Mutations in an antibody Fv against a bacterial DUF6471 domain-containing protein

A helical glutamate on the target, a bacterial DUF6471 domain-containing protein, meets the starting antibody through both a salt bridge and hydrogen bonds. The site also offers a lysine and a hydrophobic patch of valine and isoleucine. All structures and binding effects here are computed rather than measured, and may be mistaken.

Target sequence: MSQDWERKVKGMLKAELKRRDVTYQQLAEKLAVIGVSETPENIANKISRGRFSAVFLVQCLEVIGVTNVRLD

Starting design: VH: EVKLVESGEGLVKPGGSLKLSCAASGFTFSDYAMSWVRQTPEKRLDWVAYILRSPSITYYADTVKGRFTISRDNARNTLYLQMSSLKSEDTAMYYCTRFDLIRYNGLLDVWGTGTTVTVSS VL: DIVMTQSQKFMSTSVGDRVSVTCKASQNVGSMLAWYQQKSGQSPKVVIYSASNRFSGVPDRFTGSGSGTDFTLTISNVQSEDLAEYFCHQYSGQPQTFGGGTKLEIK

Backbone model:
């Protein structure tokens, strides 16, 4: 089911942000530094839907310092 | 103590090439993005390039794009800047800097001692 | 590119005085602004980051203020060791850009 997969991807990104205490405002600022233009509102929308690109996911993980992600 | 020490200074003619190195110590080099900034003889600071922890992700100022290549060797704690097709406008003091995306949201929080590049006929 | 303008190239002051260095951005940079101090023969050093936060080891006589496009570095009770050139720096996006510098002199 695509909704189950979307929920899993949403949960992965939200967990990493929470673990590092990064707000959507802070994430937007970090992404802008590397040329990724996103508003906090657009970040919230992308994350809540769980249908963001793999490119967006990797950009977020890069700027919050994640080196590996577990799928289990 | 956190340190960045550049080397590779030189006097080259226009069209020439030069490679700068920056030795990092006192921190986990592979955890940080890195950058080069130059200061012209008129004291103007120009950002040159950055490289992320993922060394395939780089970005260059338009004035050096296609001529300069930033790279890193995480095993040797070393940042590089390969410069080609040098112009007189590239004459500057080149600083290696730590590009701290994590703690300081992209601040250049550590600067090296600088190395001089002179391009003249 | 975001142009950072420091309208005063030179400023003279006296020990014990209060001096303010200004910086204007051509676009909104939020609070993603730093101030650097560069003494003769040395590399730049961070004094202020995020517009108003003092970097580690910086005396509390240095304060930063402003957001958006207009920023100020204020040095209260100026000391002789504060003789330096001061640069503002926006890091809100690509490319990062610097102001032209303000050289602080003691008369």
């Amino acid at each position: 089911m695509s909704q189950d997969w979307e929920r899993k991807v949403k949960g992965m990104l939200k967990a990493e942000l929470k673990r590092r205490d990064v707000t959507y405002q802070q994430l937007a600022e970090k992404l802008a530094v590397i040329g990724v233009s996103e508003t906090p509102e657009n970040i919230a929308n992308k994350i809540s839907r769980g249908r963001f690109s793999a490119v967006f996911l990797v950009q977020c993980l890069e700027v919050i310092g994640v080196t590996n992600v577990r799928l289990d | 103590e956190v340190k960045l020490v550049e080397s590779g200074e030189g006097l080259v003619k226009p069209g020439g090439s030069l490679k700068l190195s920056c030795a990092a110590s006192g921190f986990t080099f592979s955890d940080y993005a890195m950058s080069w900034v130059r200061q012209t003889p008129e004291k103007r600071l120009d950002w040159v390039a950055y490289i992320l922890r993922s060394p395939s992700i780089t970005y260059y100022a338009d004035t050096v794009k296609g001529r300069f290549t930033i790279s890193r060797d995480n095993a040797r704690n070393t940042l590089y800047l390969q410069m080609s097709s040098l112009k007189s406008e590239d004459t500057a003091m080149y600083y290696c800097t730590r590009f701290d995306l994590i703690r300081y949201n992209g601040l250049l929080d550590v600067w090296g001692t600088g190395t001089t590049v002179t391009v003249s006929s | 590119d975001i142009v950072m303008t420091q309208s005063q190239k030179f400023m003279s002051t006296s020990v014990g005085d209060r001096v303010s260095v200004t910086c204007k951005a051509s676009q909104n940079v939020g609070s993603m602004l730093a101030w650097y101090q560069q003494k003769s023969g040395q590399s730049p050093k961070v004094v202020i980051y995020s517009a108003s936060n003092r970097f580690s080891g910086v005396p509390d006589r240095f304060t930063g203020s402003g957001s958006g496009t207009d920023f100020t570095l204020t040095i209260s009770n100026v000391q002789s060791e504060d003789l330096a050139e001061y640069f503002c720096h926006q890091y809100s996006g690509q490319p990062q850009t610097f102001g032209g510098g303000t050289k602080l002199e003691i008369k």

Numbering is sequential along each chain. Antibody residues carry a VH or VL label, and unlabelled residues belong to the target.

The first mutant changes VH asparagine 105, which hydrogen-bonds to Lys30 from CDR-H3, to serine. The swap is predicted to give a stronger binder, which becomes the current lead. Serine only grazes Lys30, but VH Phe99 now reaches Ile34, so the smaller residue may let its neighbours settle closer.

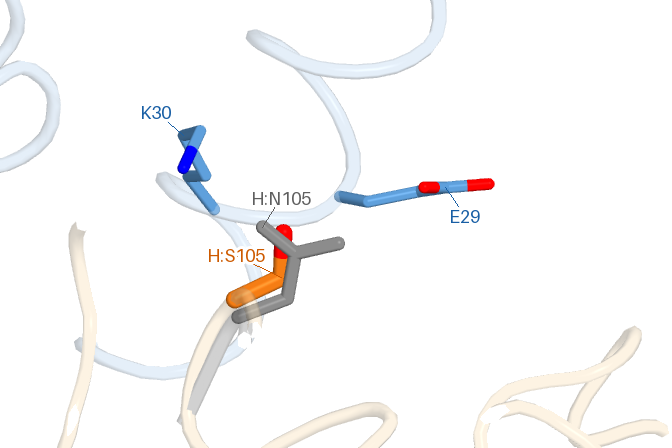
VH asparagine 105 (gray) to serine (orange), with target Glu29 and Lys30 (blue). Throughout, dashed lines are the polar contacts of just the one model drawn; the text counts only contacts that most of the models share.

VH arginine 53, salt-bridged to Glu62, becomes lysine; VH isoleucine 102, against Gly65, becomes glycine; and VH serine 105, near Lys30, becomes lysine. Predicted affinity declines sharply, and no reliable binding mode emerges. Lysine keeps arginine's charge but may not reproduce its hydrogen bonds, although the mutations cannot be judged separately.

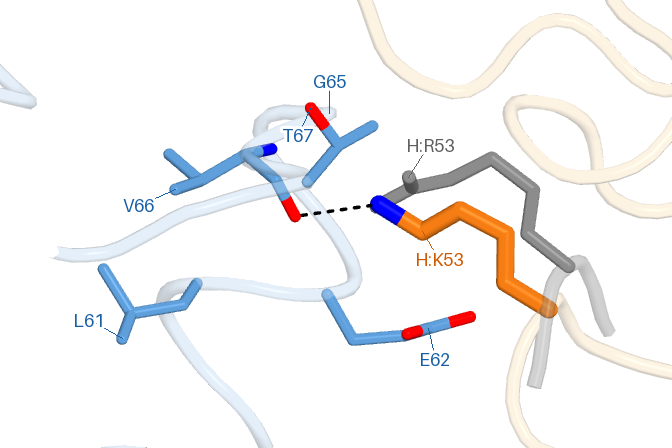
VH arginine 53 to lysine, with target Glu62, Gly65 and Val66.

The next mutant changes VH serine 54, hydrogen-bonded to Glu62, to histidine; VH isoleucine 102, against Gly65, to methionine; and VL glutamine 94, on Ile34 and Gly35, to histidine. It is expected to bind far less tightly than the current lead. Its placement is uncertain, so contacts cannot explain the loss.

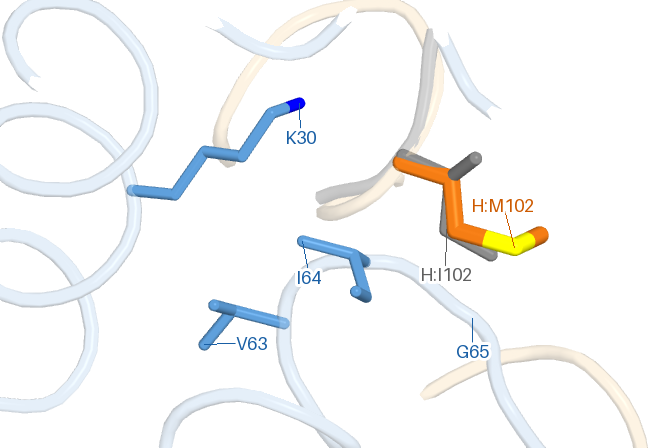
VH isoleucine 102 to methionine, with target Lys30, Ile64 and Gly65.

Along the CDR-H2 stretch that contacts Glu62, VH leucine 52 changes to asparagine, VH arginine 53 to tryptophan and VH serine 54 to arginine. Modelled binding decreases greatly, with no dependable pose. Moving the positive charge one position along apparently does not make up for the combined changes.

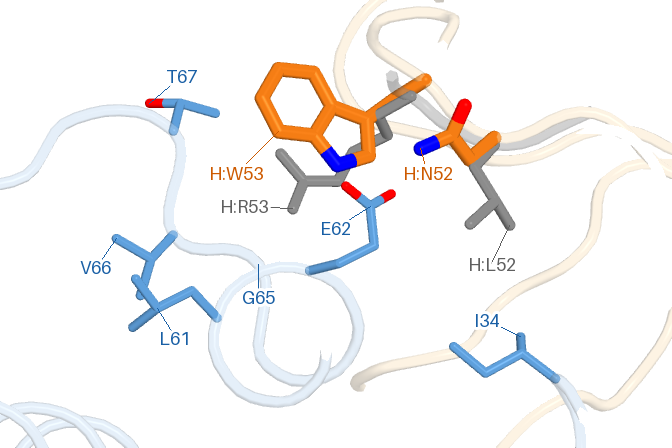
VH arginine 53 to tryptophan and VH leucine 52 to asparagine, overlaid on the lead's pose, with target Ile34 and Glu62.

VH leucine 101, which lies against Val33 and Ile34, changes to phenylalanine. The modelled complex seems more loosely bound. The ring keeps those contacts and adds Val63, but VH Phe99 loses Ile34, suggesting that the extra bulk disturbs nearby packing.

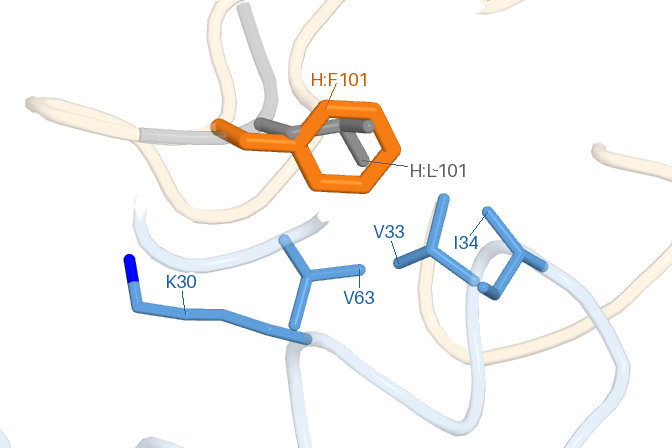
VH leucine 101 to phenylalanine, with target Val33, Ile34 and Val63.

VH serine 105, near Lys30, changes to phenylalanine, and VL glycine 93, near Ala32 and Val33, to asparagine. The pair is predicted to give a weaker binder. Phenylalanine reaches Gln26 and Lys30, but contacts lost elsewhere, with Glu29, Ile34 and Gly35, may outweigh that gain.

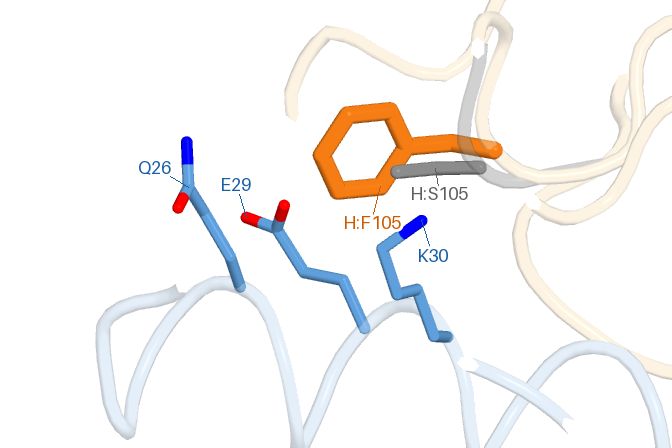
VH serine 105 to phenylalanine, with target Gln26 and Lys30.

VH serine 54, bonded to Glu62, changes to lysine, while VH glycine 106, near Val33, and VL methionine 32, against Glu29, both change to asparagine. Computed affinity falls steeply, and the complex is poorly defined. Offering Glu62 another positive charge is evidently not enough in this combination.

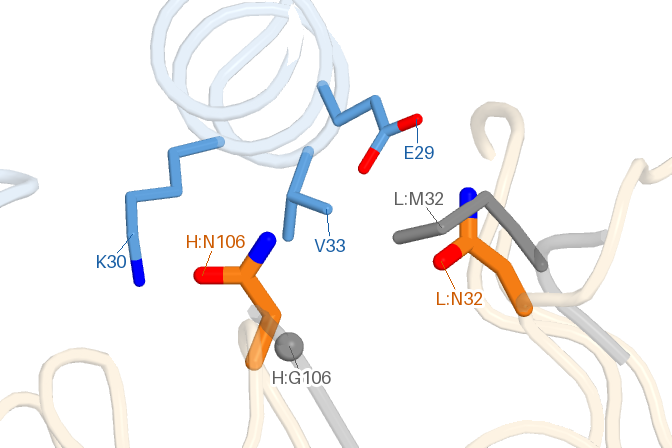
VH glycine 106 and VL methionine 32 to asparagine, with target Glu29 and Val33.

Another mutant takes VH serine 54, at Glu62, to asparagine; VH leucine 101, on Val33 and Ile34, to tryptophan; and VL glycine 93, near Ala32, to phenylalanine. It is predicted to bind much less tightly than the current lead. Every replacement is larger, so crowding is plausible, though there is no reliable structure to confirm it.

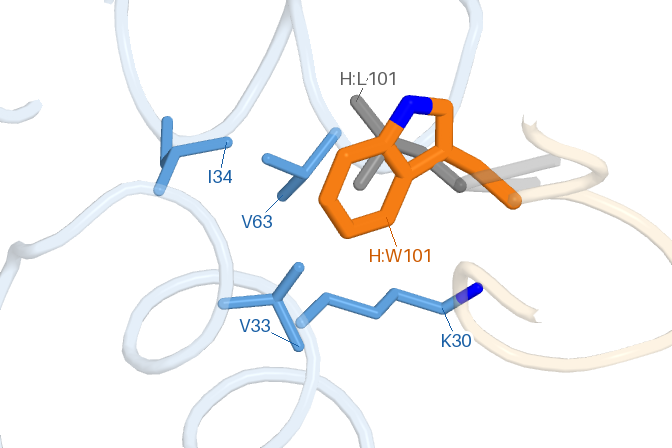
VH leucine 101 to tryptophan, overlaid on the lead's pose, with target Val33 and Ile34.

VH leucine 52, on Ile34 and Glu62, changes to phenylalanine; VH arginine 53, paired with Glu62, to valine; and VL tyrosine 91, near Val33, to leucine. In the model, binding decreases greatly. Phenylalanine keeps leucine's partners, but valine forms neither the salt bridge nor arginine's bonds to the Glu62 and Val66 backbone, a likely contributor.

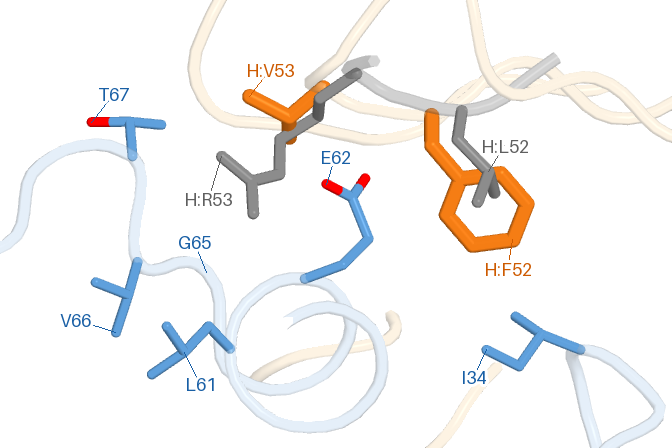
VH arginine 53 to valine and VH leucine 52 to phenylalanine, with target Ile34, Glu62 and Val66.

VH aspartate 31, with no persistent contact, changes to threonine; VH isoleucine 102, against Gly65, to serine; and VL glutamine 94, bonded to the Gly35 backbone, to valine. The predicted complex seems looser. Serine meets Ile64 instead of Gly65 and valine only brushes the target, so reduced packing may be responsible.

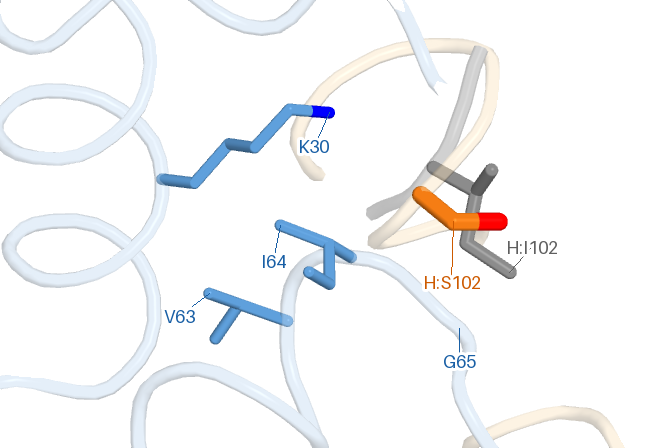
VH isoleucine 102 to serine, with target Ile64 and Gly65.

VH leucine 52, in contact with Ile34 and Glu62, changes to tyrosine. This swap alone is expected to give a far weaker binder. No trustworthy pose results, and the position may lack room for a ring tipped with a hydroxyl.

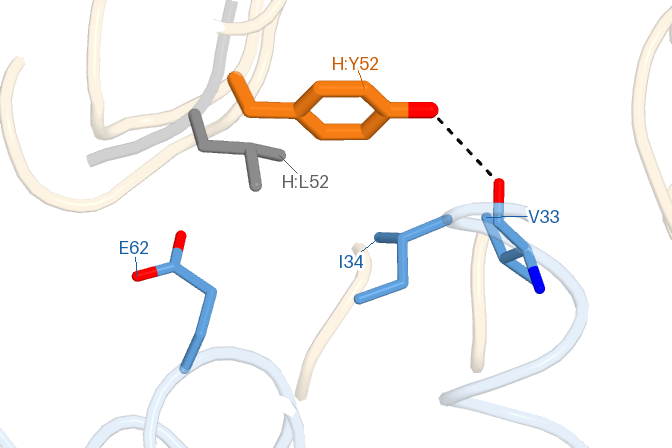
VH leucine 52 to tyrosine, with target Ile34 and Glu62.

VH serine 105, near Lys30, changes to glutamate, while VL glutamine 94, on Ile34 and Gly35, and VL glutamine 96, near Val33, both change to leucine. Predicted affinity declines sharply. Glutamate forms a salt bridge with Lys30 but also approaches Glu29, where repulsion may offset it. VL Leu94 meanwhile loses Gly35.

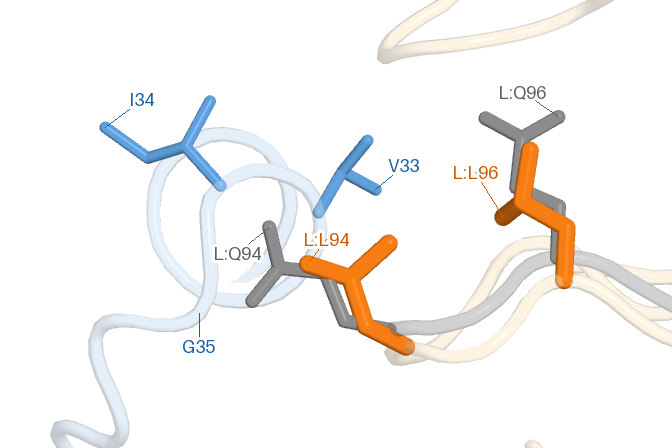
VL glutamines 94 and 96 to leucine, with target Val33, Ile34 and Gly35.

VH isoleucine 102, against Gly65, changes to threonine, and VL glutamine 94, bonded to Gly35, to valine. The mutant is computed to bind less tightly than the current lead. Threonine trades Gly65 for Ile64, and valine keeps glutamine's packing without its hydrogen bond. Either mutation could account for the decline.

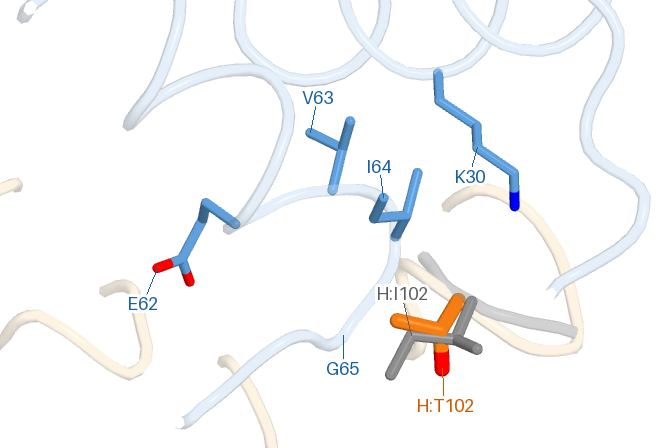
VH isoleucine 102 to threonine, with target Ile64 and Gly65.

VH leucine 101, which covers Val33 and Ile34 and bonds to Lys30 through its backbone, changes to valine. Modelled binding decreases. Valine gives up those contacts for Val63 alone, suggesting that it is too short to span the patch.

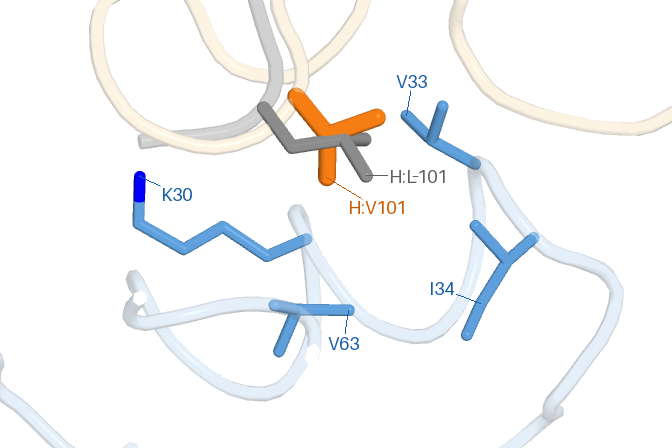
VH leucine 101 to valine, with target Lys30, Val33, Ile34 and Val63.

VH aspartate 31, without a steady partner, changes to threonine; VH tyrosine 50, bonded to the Ile34 backbone, to phenylalanine; and VL tyrosine 91, near Val33, to valine. The modelled complex seems more tightly bound, and all three mutations join the current lead. VH Phe50 and VL Val91 both rest on Val33, while VH Tyr59 takes over the bond to Ile34. Better burial of Val33 is a plausible cause, as VH Thr31 still makes no lasting contact.

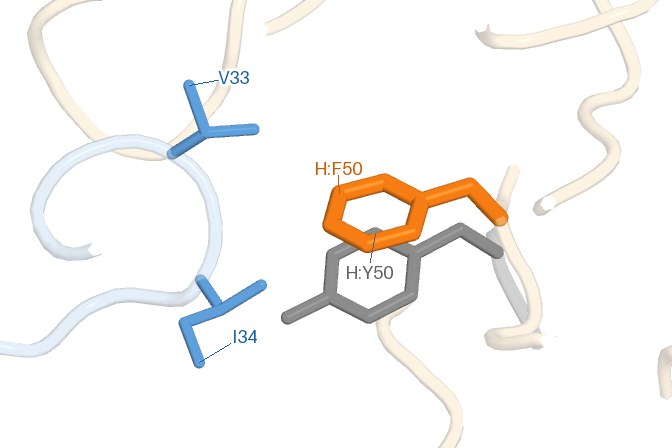
VH tyrosine 50 to phenylalanine, with target Val33 and Ile34.

VH tyrosine 59, now bonded to and lying against Ile34, changes to threonine, and VL serine 92, near Ala32, to glycine. The result is predicted to be a weaker binder. Glycine still skims Ala32, whereas threonine no longer engages the target, making the lost tyrosine the likelier cause.

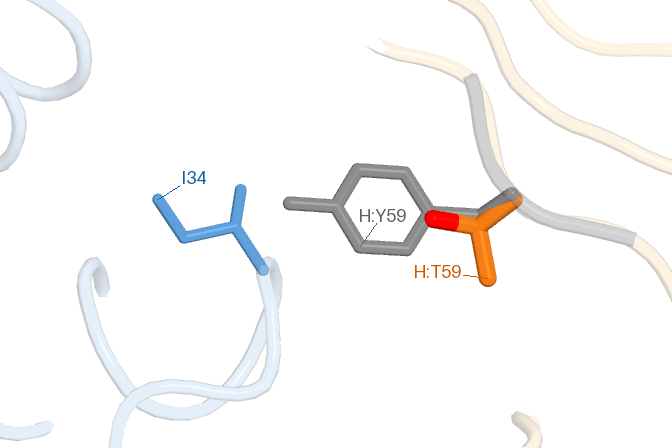
VH tyrosine 59 to threonine, with target Ile34.

VH phenylalanine 99, against Val33, changes to leucine, and VH serine 105, lightly touching the helix around Lys30, to glycine. Computed affinity declines. Leucine scarcely reaches Val33, and glycine may also make the loop more flexible.

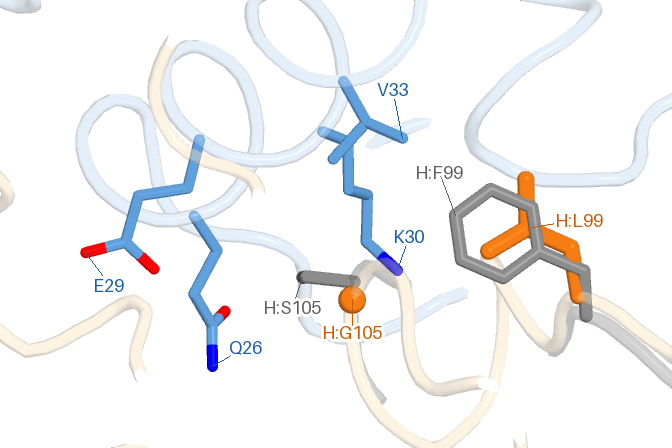
VH serine 105 to glycine and VH phenylalanine 99 to leucine, with target Lys30 and Val33.

VH leucine 101, on Val33, and VL glutamine 94, which touches Gly35 and now bonds to the Val33 backbone, both change to isoleucine. This mutant is predicted to bind more tightly than the current lead and replaces it. VH Ile101 adds packing with Lys30 and Val63, VL Ile94 covers Ile34 and Gly35, and VH Ser105 gains a hydrogen bond to Lys30. A closer hydrophobic fit probably helps, though neither mutation is tested alone.

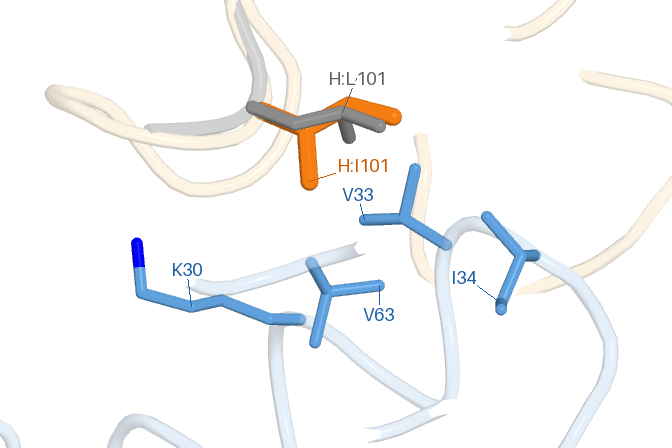
VH leucine 101 to isoleucine, with target Lys30, Val33 and Val63.

The best design overall carries VH Thr31, Phe50, Ile101 and Ser105 with VL Val91 and Ile94. Its interface is modelled with confidence, and its predicted binding is far better than that of the starting design.

Final design: VH: EVKLVESGEGLVKPGGSLKLSCAASGFTFSTYAMSWVRQTPEKRLDWVAFILRSPSITYYADTVKGRFTISRDNARNTLYLQMSSLKSEDTAMYYCTRFDIIRYSGLLDVWGTGTTVTVSS VL: DIVMTQSQKFMSTSVGDRVSVTCKASQNVGSMLAWYQQKSGQSPKVVIYSASNRFSGVPDRFTGSGSGTDFTLTISNVQSEDLAEYFCHQVSGIPQTFGGGTKLEIK

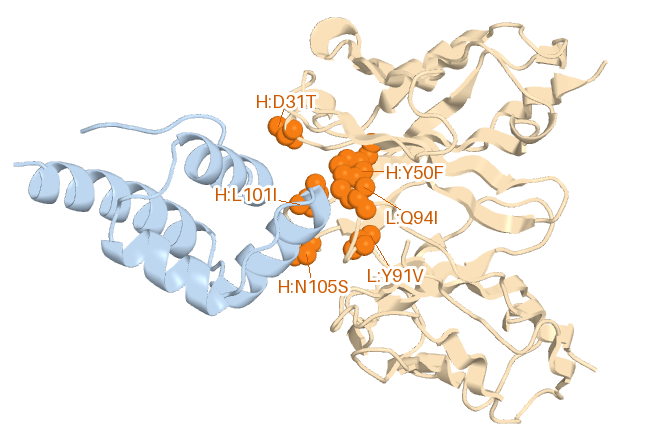
The final complex, with the target pale blue, the binder pale orange and the mutated side chains as orange spheres.

The predictions favor a binder that surrounds Val33 and Ile34 with closely fitting nonpolar side chains. Aromatics serve at VH 50 and 99, and aliphatics at VH 52 and 101 and VL 91 and 94, with VH Tyr59 adding a hydrogen bond to the target backbone. Glu62 is best met by VH Arg53 and Ser54, Ile64 and Gly65 by VH Ile102, and Lys30 by the CDR-H3 backbone and a small polar residue at VH 105.

Single mutations argue against tyrosine at VH 52 and against phenylalanine or valine at VH 101. With less certainty, the combined mutants argue against replacing VH Arg53, Ser54, Tyr59, Phe99 or Ile102, and against bulky or charged residues at VH 105.